# Variants of a minibinder against Archaeoglobus fulgidus AF_0022

The target is the uncharacterized protein AF_0022 from Archaeoglobus fulgidus.

Target sequence: MKVKVTLSAVQFRSLVDYESRSFHLDLGEGSTLGDAVRAVEEMLSAEIEPLLERGNVRIMMNNSLVDYQKEKNRVLNDGDALIFITPISGG

Starting binder sequence: EPKAFKSIEEMKEGVDYLYEHYGYIVPESDLKEFFDEVSYADTKEEGFEELKIYAKYINAALQ

Here is the predicted structure of the unmutated complex.
Amino acid sequence: MKVKVTLSAVQFRSLVDYESRSFHLDLGEGSTLGDAVRAVEEMLSAEIEPLLERGNVRIMMNNSLVDYQKEKNRVLNDGDALIFITPISGG
Amino acid sequence: EPKAFKSIEEMKEGVDYLYEHYGYIVPESDLKEFFDEVSYADTKEEGFEELKIYAKYINAALQ
């Protein structure tokens, strides 16, 4: 199955150029949100889960915020969209 | 130096467009943070796409 990923958070700026920040992941059927995060970590050779755990990066799935710690075992569907974003409001 | 938008005022044209066409609200107090995140894009079009992404985030967070 294919999942679209967009790396909008500033933390990814040194890891990918702007033109490469959006891409599709090929994942096995039944893959979870956590599996997608690990696939991106492997692609970038970078640790992302600590950023999610600390709140430095958040995930929107299909334009809704997700609580990664509670939803990382949630099974994804073909065509799901994930946006990794830097929180900017809530000082 | 910012590339996509030269000033917050220039970015605000895009903010108004998003409100008019998509109903997205960007609070005045967040304009500087939006600018800092989106102005790094190489073109105005790319900057506007980032602006739309961050506007979606704010509107999702307010719910």

All structures and binding outcomes described here are predicted, not measured.

Design 1. With leucine in place of both Glu37 and Ala60, the predicted strength of binding grows. The starting binder cannot be placed reliably on the target, whereas this variant adopts a defined pose. Leu37, in helix 2, lies against target Ile88 and makes a backbone hydrogen bond to target Arg13. Leu60, in helix 3, rests on target Asn63, Ser64 and Leu65. Added nonpolar surface plausibly helps, although neither mutation can be credited alone. This design becomes the reference.

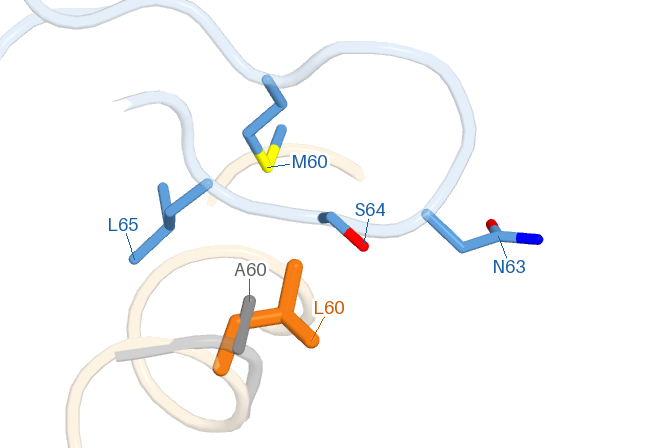
Leucine in place of Ala60, with the old side chain gray, the new one orange, and target Met60, Asn63, Ser64 and Leu65 blue. Each close-up shows one of several predicted models, with close polar atoms joined by dashes; the text goes by what most predictions agree on, which may be fewer bonds.

Design 2. Calculations indicate that glutamine in place of Ser39 disfavors complex formation. Neither residue makes a lasting target contact from this loop position. The neighboring Tyr40, however, loses its packing against target Arg13 and Tyr18, while new contacts appear elsewhere, including one between Leu37 and target Val10. The cost may therefore come indirectly from a disturbed loop. Ser39 is retained.

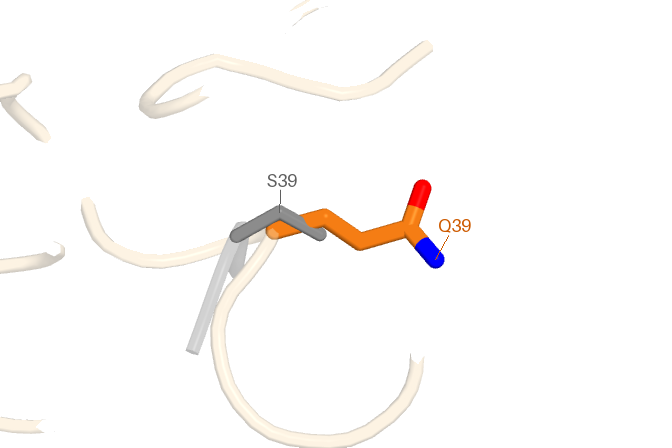
Glutamine in place of Ser39, with no target residue near enough to be drawn.

Design 3. Glutamine in place of Tyr40 leaves the predicted stability of the complex about the same. The tyrosine lies against target Arg13 and Tyr18. Glutamine gives up Tyr18 but stays against Arg13, hydrogen bonding to it and to the backbone of target Ser8. The new polar contacts appear to offset the lost aromatic packing, and the reference stands.

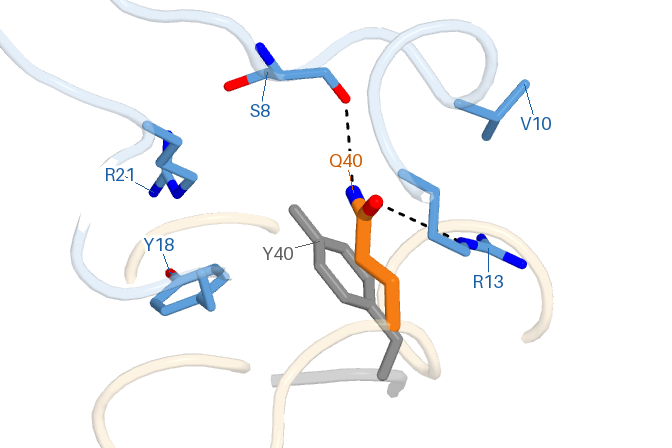
Glutamine in place of Tyr40, with target Ser8, Val10, Arg13, Tyr18 and Arg21.

Design 4. If leucine is put in place of Glu50, the reference is expected to remain the better binder. From helix 3, Glu50 forms a salt bridge with target Arg21, hydrogen bonds to target Ser8 and lies against target Tyr18. Leucine can make neither polar interaction, and the variant has no reliable pose. This suggests that the patch needs an acidic partner, and Glu50 stays.

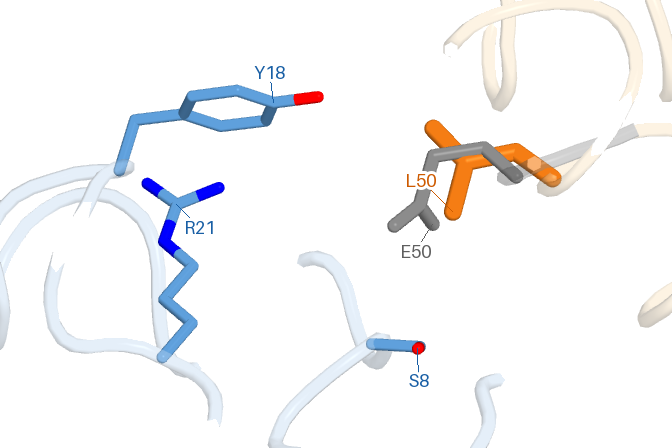
Leucine in place of Glu50, with target Ser8, Tyr18 and Arg21.

Design 5. For the variant with leucine in place of Phe34, computed binding strength grows slightly. The phenylalanine in helix 2 sits against target Ile88, which the smaller leucine only grazes. Meanwhile, binder Glu33 gains a hydrogen bond to the backbone of target Ser89, so the reduced bulk may let the helix settle better beside the target's C-terminal tail. Leu34 is carried forward.

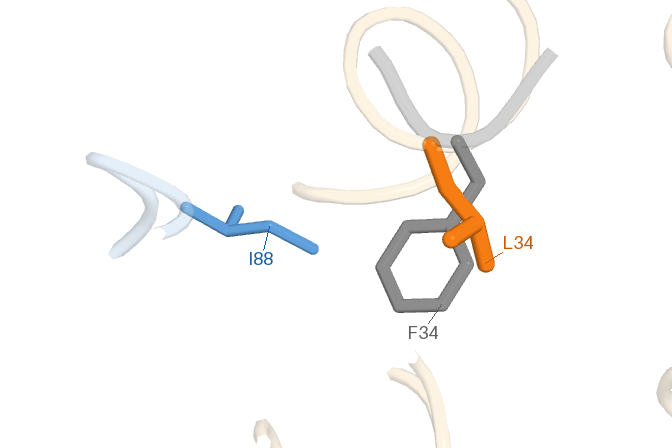
Leucine in place of Phe34, with target Ile88.

Design 6. Calculations indicate that tryptophan in place of Tyr54 is roughly neutral toward complex formation. Tyr54, in helix 3, hydrogen bonds to the backbone of target Ser8 and Thr86 and nestles among Ser8, Ile85, Thr86 and Ile88. Tryptophan keeps all of this packing except that with Ser8, but loses the hydrogen bonds. A new bond from binder Lys56 to the backbone of target Asn62 may compensate. The reference keeps Tyr54.

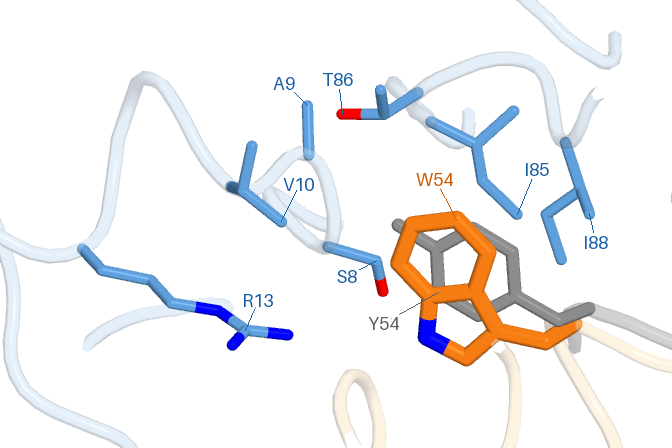
Tryptophan in place of Tyr54, with target residues including Ser8, Ile85, Thr86 and Ile88.

Design 7. Histidine in place of Tyr54, together with glutamine in place of Lys56, leaves modelled stability essentially unchanged. The smaller histidine only brushes target Ser8 and Thr86. Gln56, also in helix 3, preserves the lysine's hydrogen bond to target Asn63 but shifts its packing from Asn63 to target Met60. Gains and losses may cancel, although the separate effects are unknown. Neither mutation is kept.

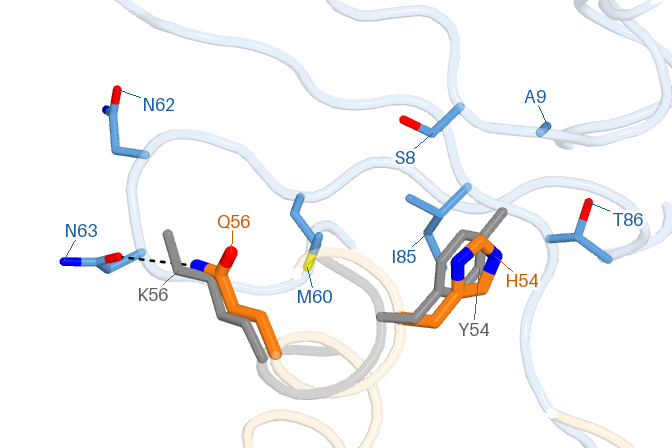
Histidine in place of Tyr54 and glutamine in place of Lys56, with target residues including Ser8, Met60, Asn63 and Thr86.

Design 8. With tryptophan in place of Tyr40, the reference is predicted to be slightly outperformed. The larger ring maintains the loop's contacts with target Arg13 and Tyr18 and also reaches target Arg21. An indole offers a broad face to arginine and aromatic side chains, which may explain the small gain. Binder Leu34 also moves into fuller contact with target Ile88. Trp40 joins the reference.

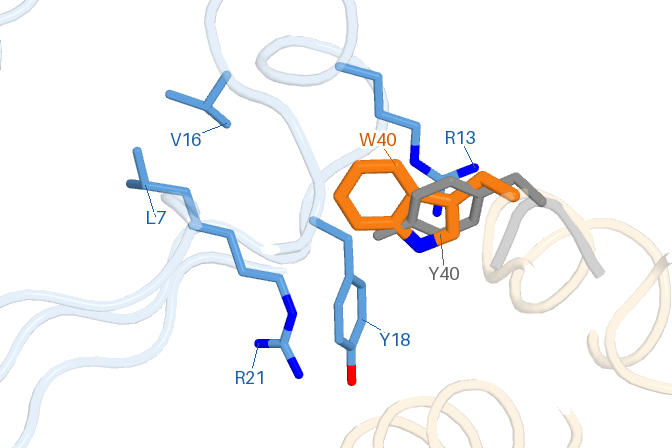
Tryptophan in place of Tyr40, with target Leu7, Arg13, Val16, Tyr18 and Arg21.

Design 9. For the variant with glycine in place of Ala41, predicted binding strengthens. The alanine has no persistent target contact, and glycine only skims target Tyr18, so direct contact explains little. Glycine permits backbone angles that alanine disfavors and may help the loop fit. Consistent with this, the adjacent Trp40 now also meets target Asp17. Gly41 is carried forward.

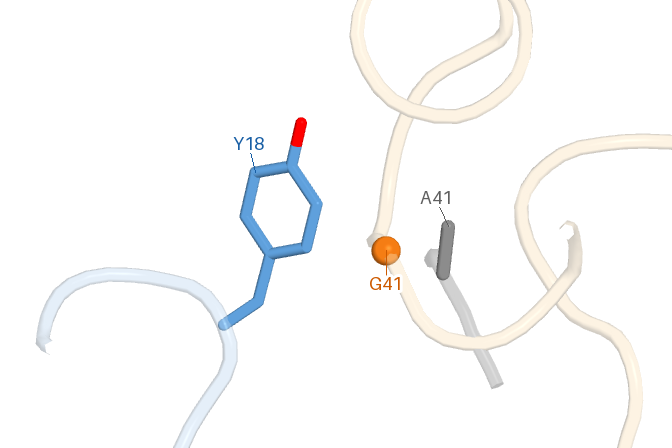
Glycine in place of Ala41, with target Tyr18.

Design 10. Calculations indicate that restoring tyrosine in place of Trp40 slightly disfavors complex formation. Tyrosine covers the same target residues, Arg13, Asp17, Tyr18 and Arg21, and adds hydrogen bonds to the backbone of target Val16 and Asp17. Elsewhere, binder Glu33 and Glu46 lose their bonds to target Ser89 and Tyr18, respectively. As in design 8, the larger ring seems marginally preferable, and Trp40 stays.

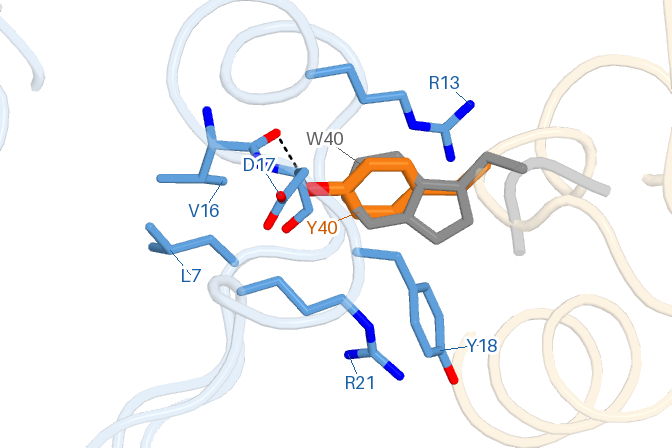
Tyrosine in place of Trp40, with target residues including Arg13, Val16, Asp17, Tyr18 and Arg21.

Design 11. Isoleucine in place of Glu46 leaves the computed stability of the complex much as it was. Both residues, in helix 3, lie against target Tyr18 and make a backbone hydrogen bond to it. Neither interaction requires a carboxylate, which probably explains the tolerance. The reference is unchanged.

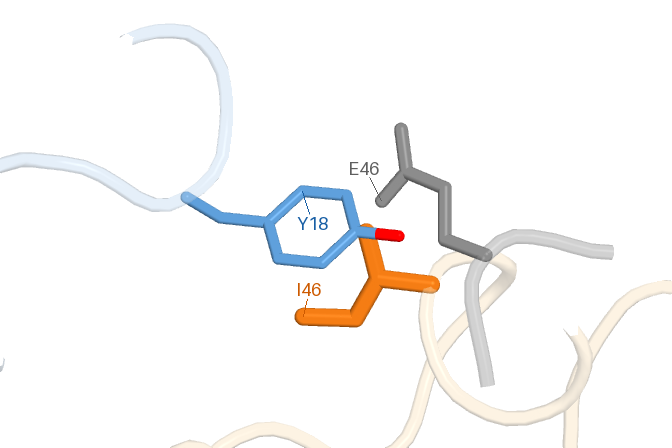
Isoleucine in place of Glu46, with target Tyr18.

Design 12. If glutamine is put in place of Glu49 and tryptophan in place of Glu50, the reference is expected to be by far the better binder. Glu49, in helix 3, has only glancing contact with target Tyr18 and Arg21, whereas Glu50 pairs with Arg21 and bonds to target Ser8. The variant has no well-defined pose. Removing both negative charges beside Arg21 is a likely cause, in line with design 4, although tryptophan's bulk may contribute. Both mutations are discarded.

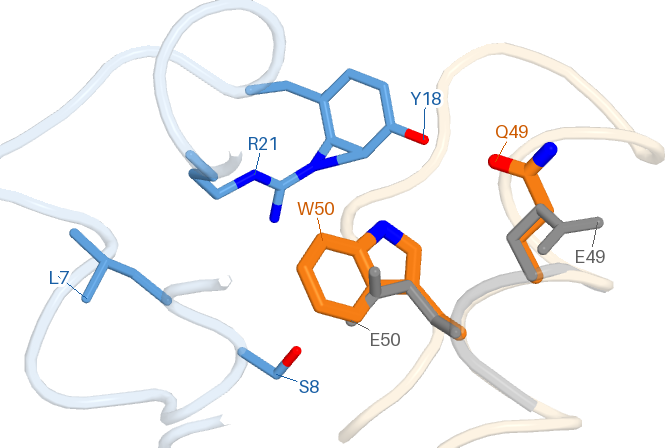
Glutamine in place of Glu49 and tryptophan in place of Glu50, with target Leu7, Ser8, Tyr18 and Arg21.

Design 13. For the variant with glutamate in place of Asp36, predicted binding strength holds about level. Either acid at this helix 2 position makes only marginal contact with target Arg13, so the extra methylene appears to offer little. Asp36 is retained.

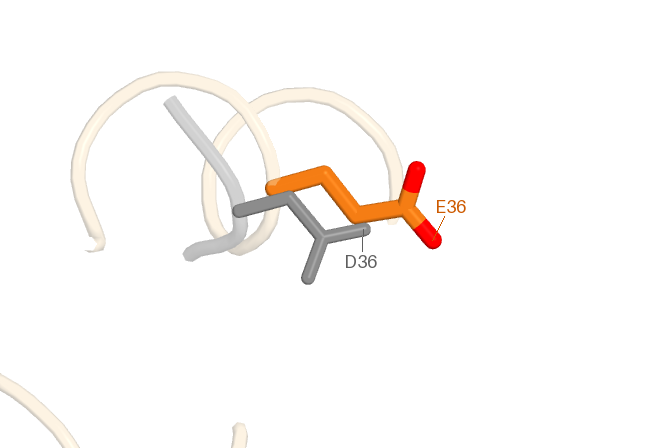
Glutamate in place of Asp36, with no target residue near enough to be drawn.

Design 14. Calculations indicate that glutamate in place of Ile53 favors complex formation. The isoleucine in helix 3 rests on target Ile83, whereas glutamate hydrogen bonds to target Ser8 and forms a salt bridge with target Arg21. It takes over both roles from Glu50, which in this design pairs with target Arg13. Binder Ser39 and Glu49 also gain hydrogen bonds to target Arg13 and Tyr18, respectively. The benefit plausibly comes from giving both arginines acidic partners. Glu53 enters the reference.

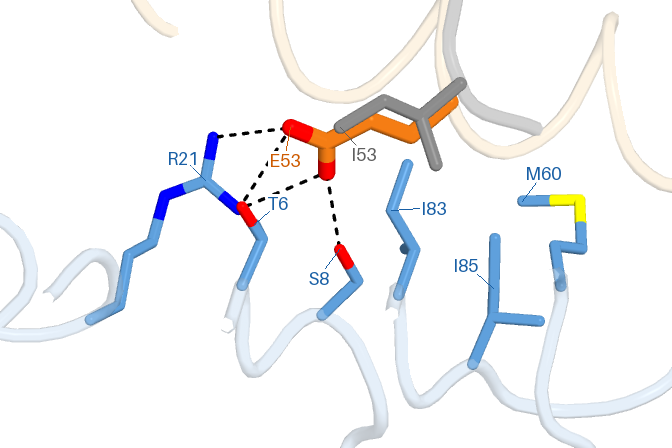
Glutamate in place of Ile53, with target residues including Ser8, Arg21 and Ile83.

Design 15. Lysine in place of Glu33 leaves predicted stability about the same. Lysine keeps the contact from helix 2 to target Ile88 but loses the hydrogen bonds to target Ser89. Binder Ser29 and Asp30 gain bonds to the backbone of target Gly91 and Gly90, respectively, suggesting that the tail can be held in more than one way. Glu33 stays.

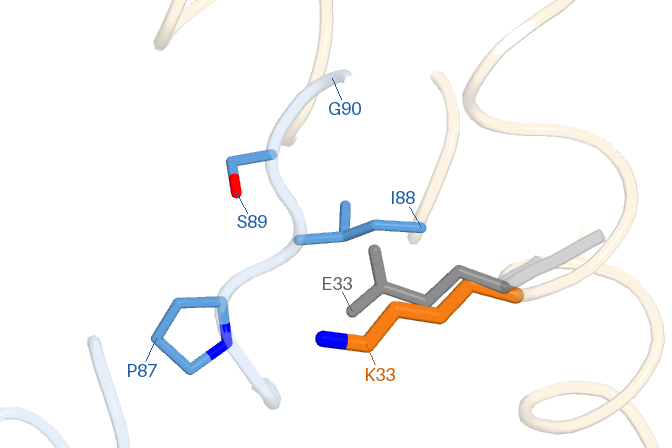
Lysine in place of Glu33, with target Pro87, Ile88, Ser89 and Gly90.

The best overall is design 14, which carries Leu34, Leu37, Trp40, Gly41, Glu53 and Leu60. It is predicted to bind far better than the starting binder, and its interface is modelled with moderate confidence.

Final binder sequence: EPKAFKSIEEMKEGVDYLYEHYGYIVPESDLKELFDLVSWGDTKEEGFEELKEYAKYINLALQ

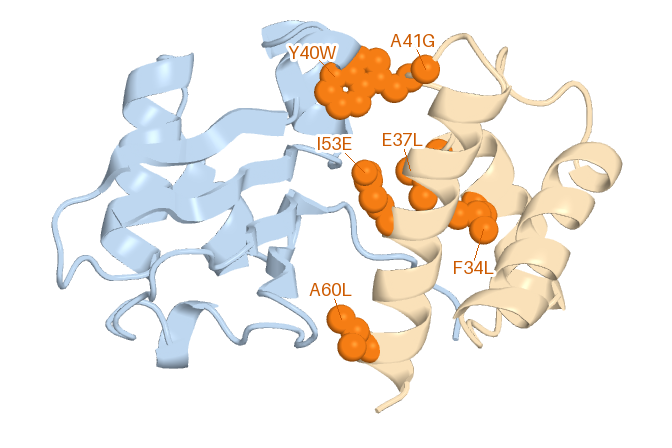
The whole final complex, with the target pale blue, the binder pale orange and side chains that differ from the start as orange spheres.

The predictions favor a binder that presents acidic side chains to target Arg13 and Arg21, here glutamates at positions 49, 50 and 53. In the binder loop, they favor glycine at 41 and, slightly, tryptophan at 40, which spreads over target Tyr18 and both arginines. Nonpolar and aromatic residues carry much of the remaining interface. Binder Leu37, Tyr54, Tyr57 and Ile58 gather around target Ile88, while Tyr57 and Leu60 cover target Met60 and its neighbors. Leu37 and Leu60 are supported only as a pair, and positions 57 and 58 are untested. Leucine is slightly preferred to phenylalanine at binder position 34, and positions 33, 36, 46 and 54 tolerate the substitutions tried. The predictions disfavor glutamine at binder position 39 and, above all, variants that trade the acid at position 50 for a bulky nonpolar side chain.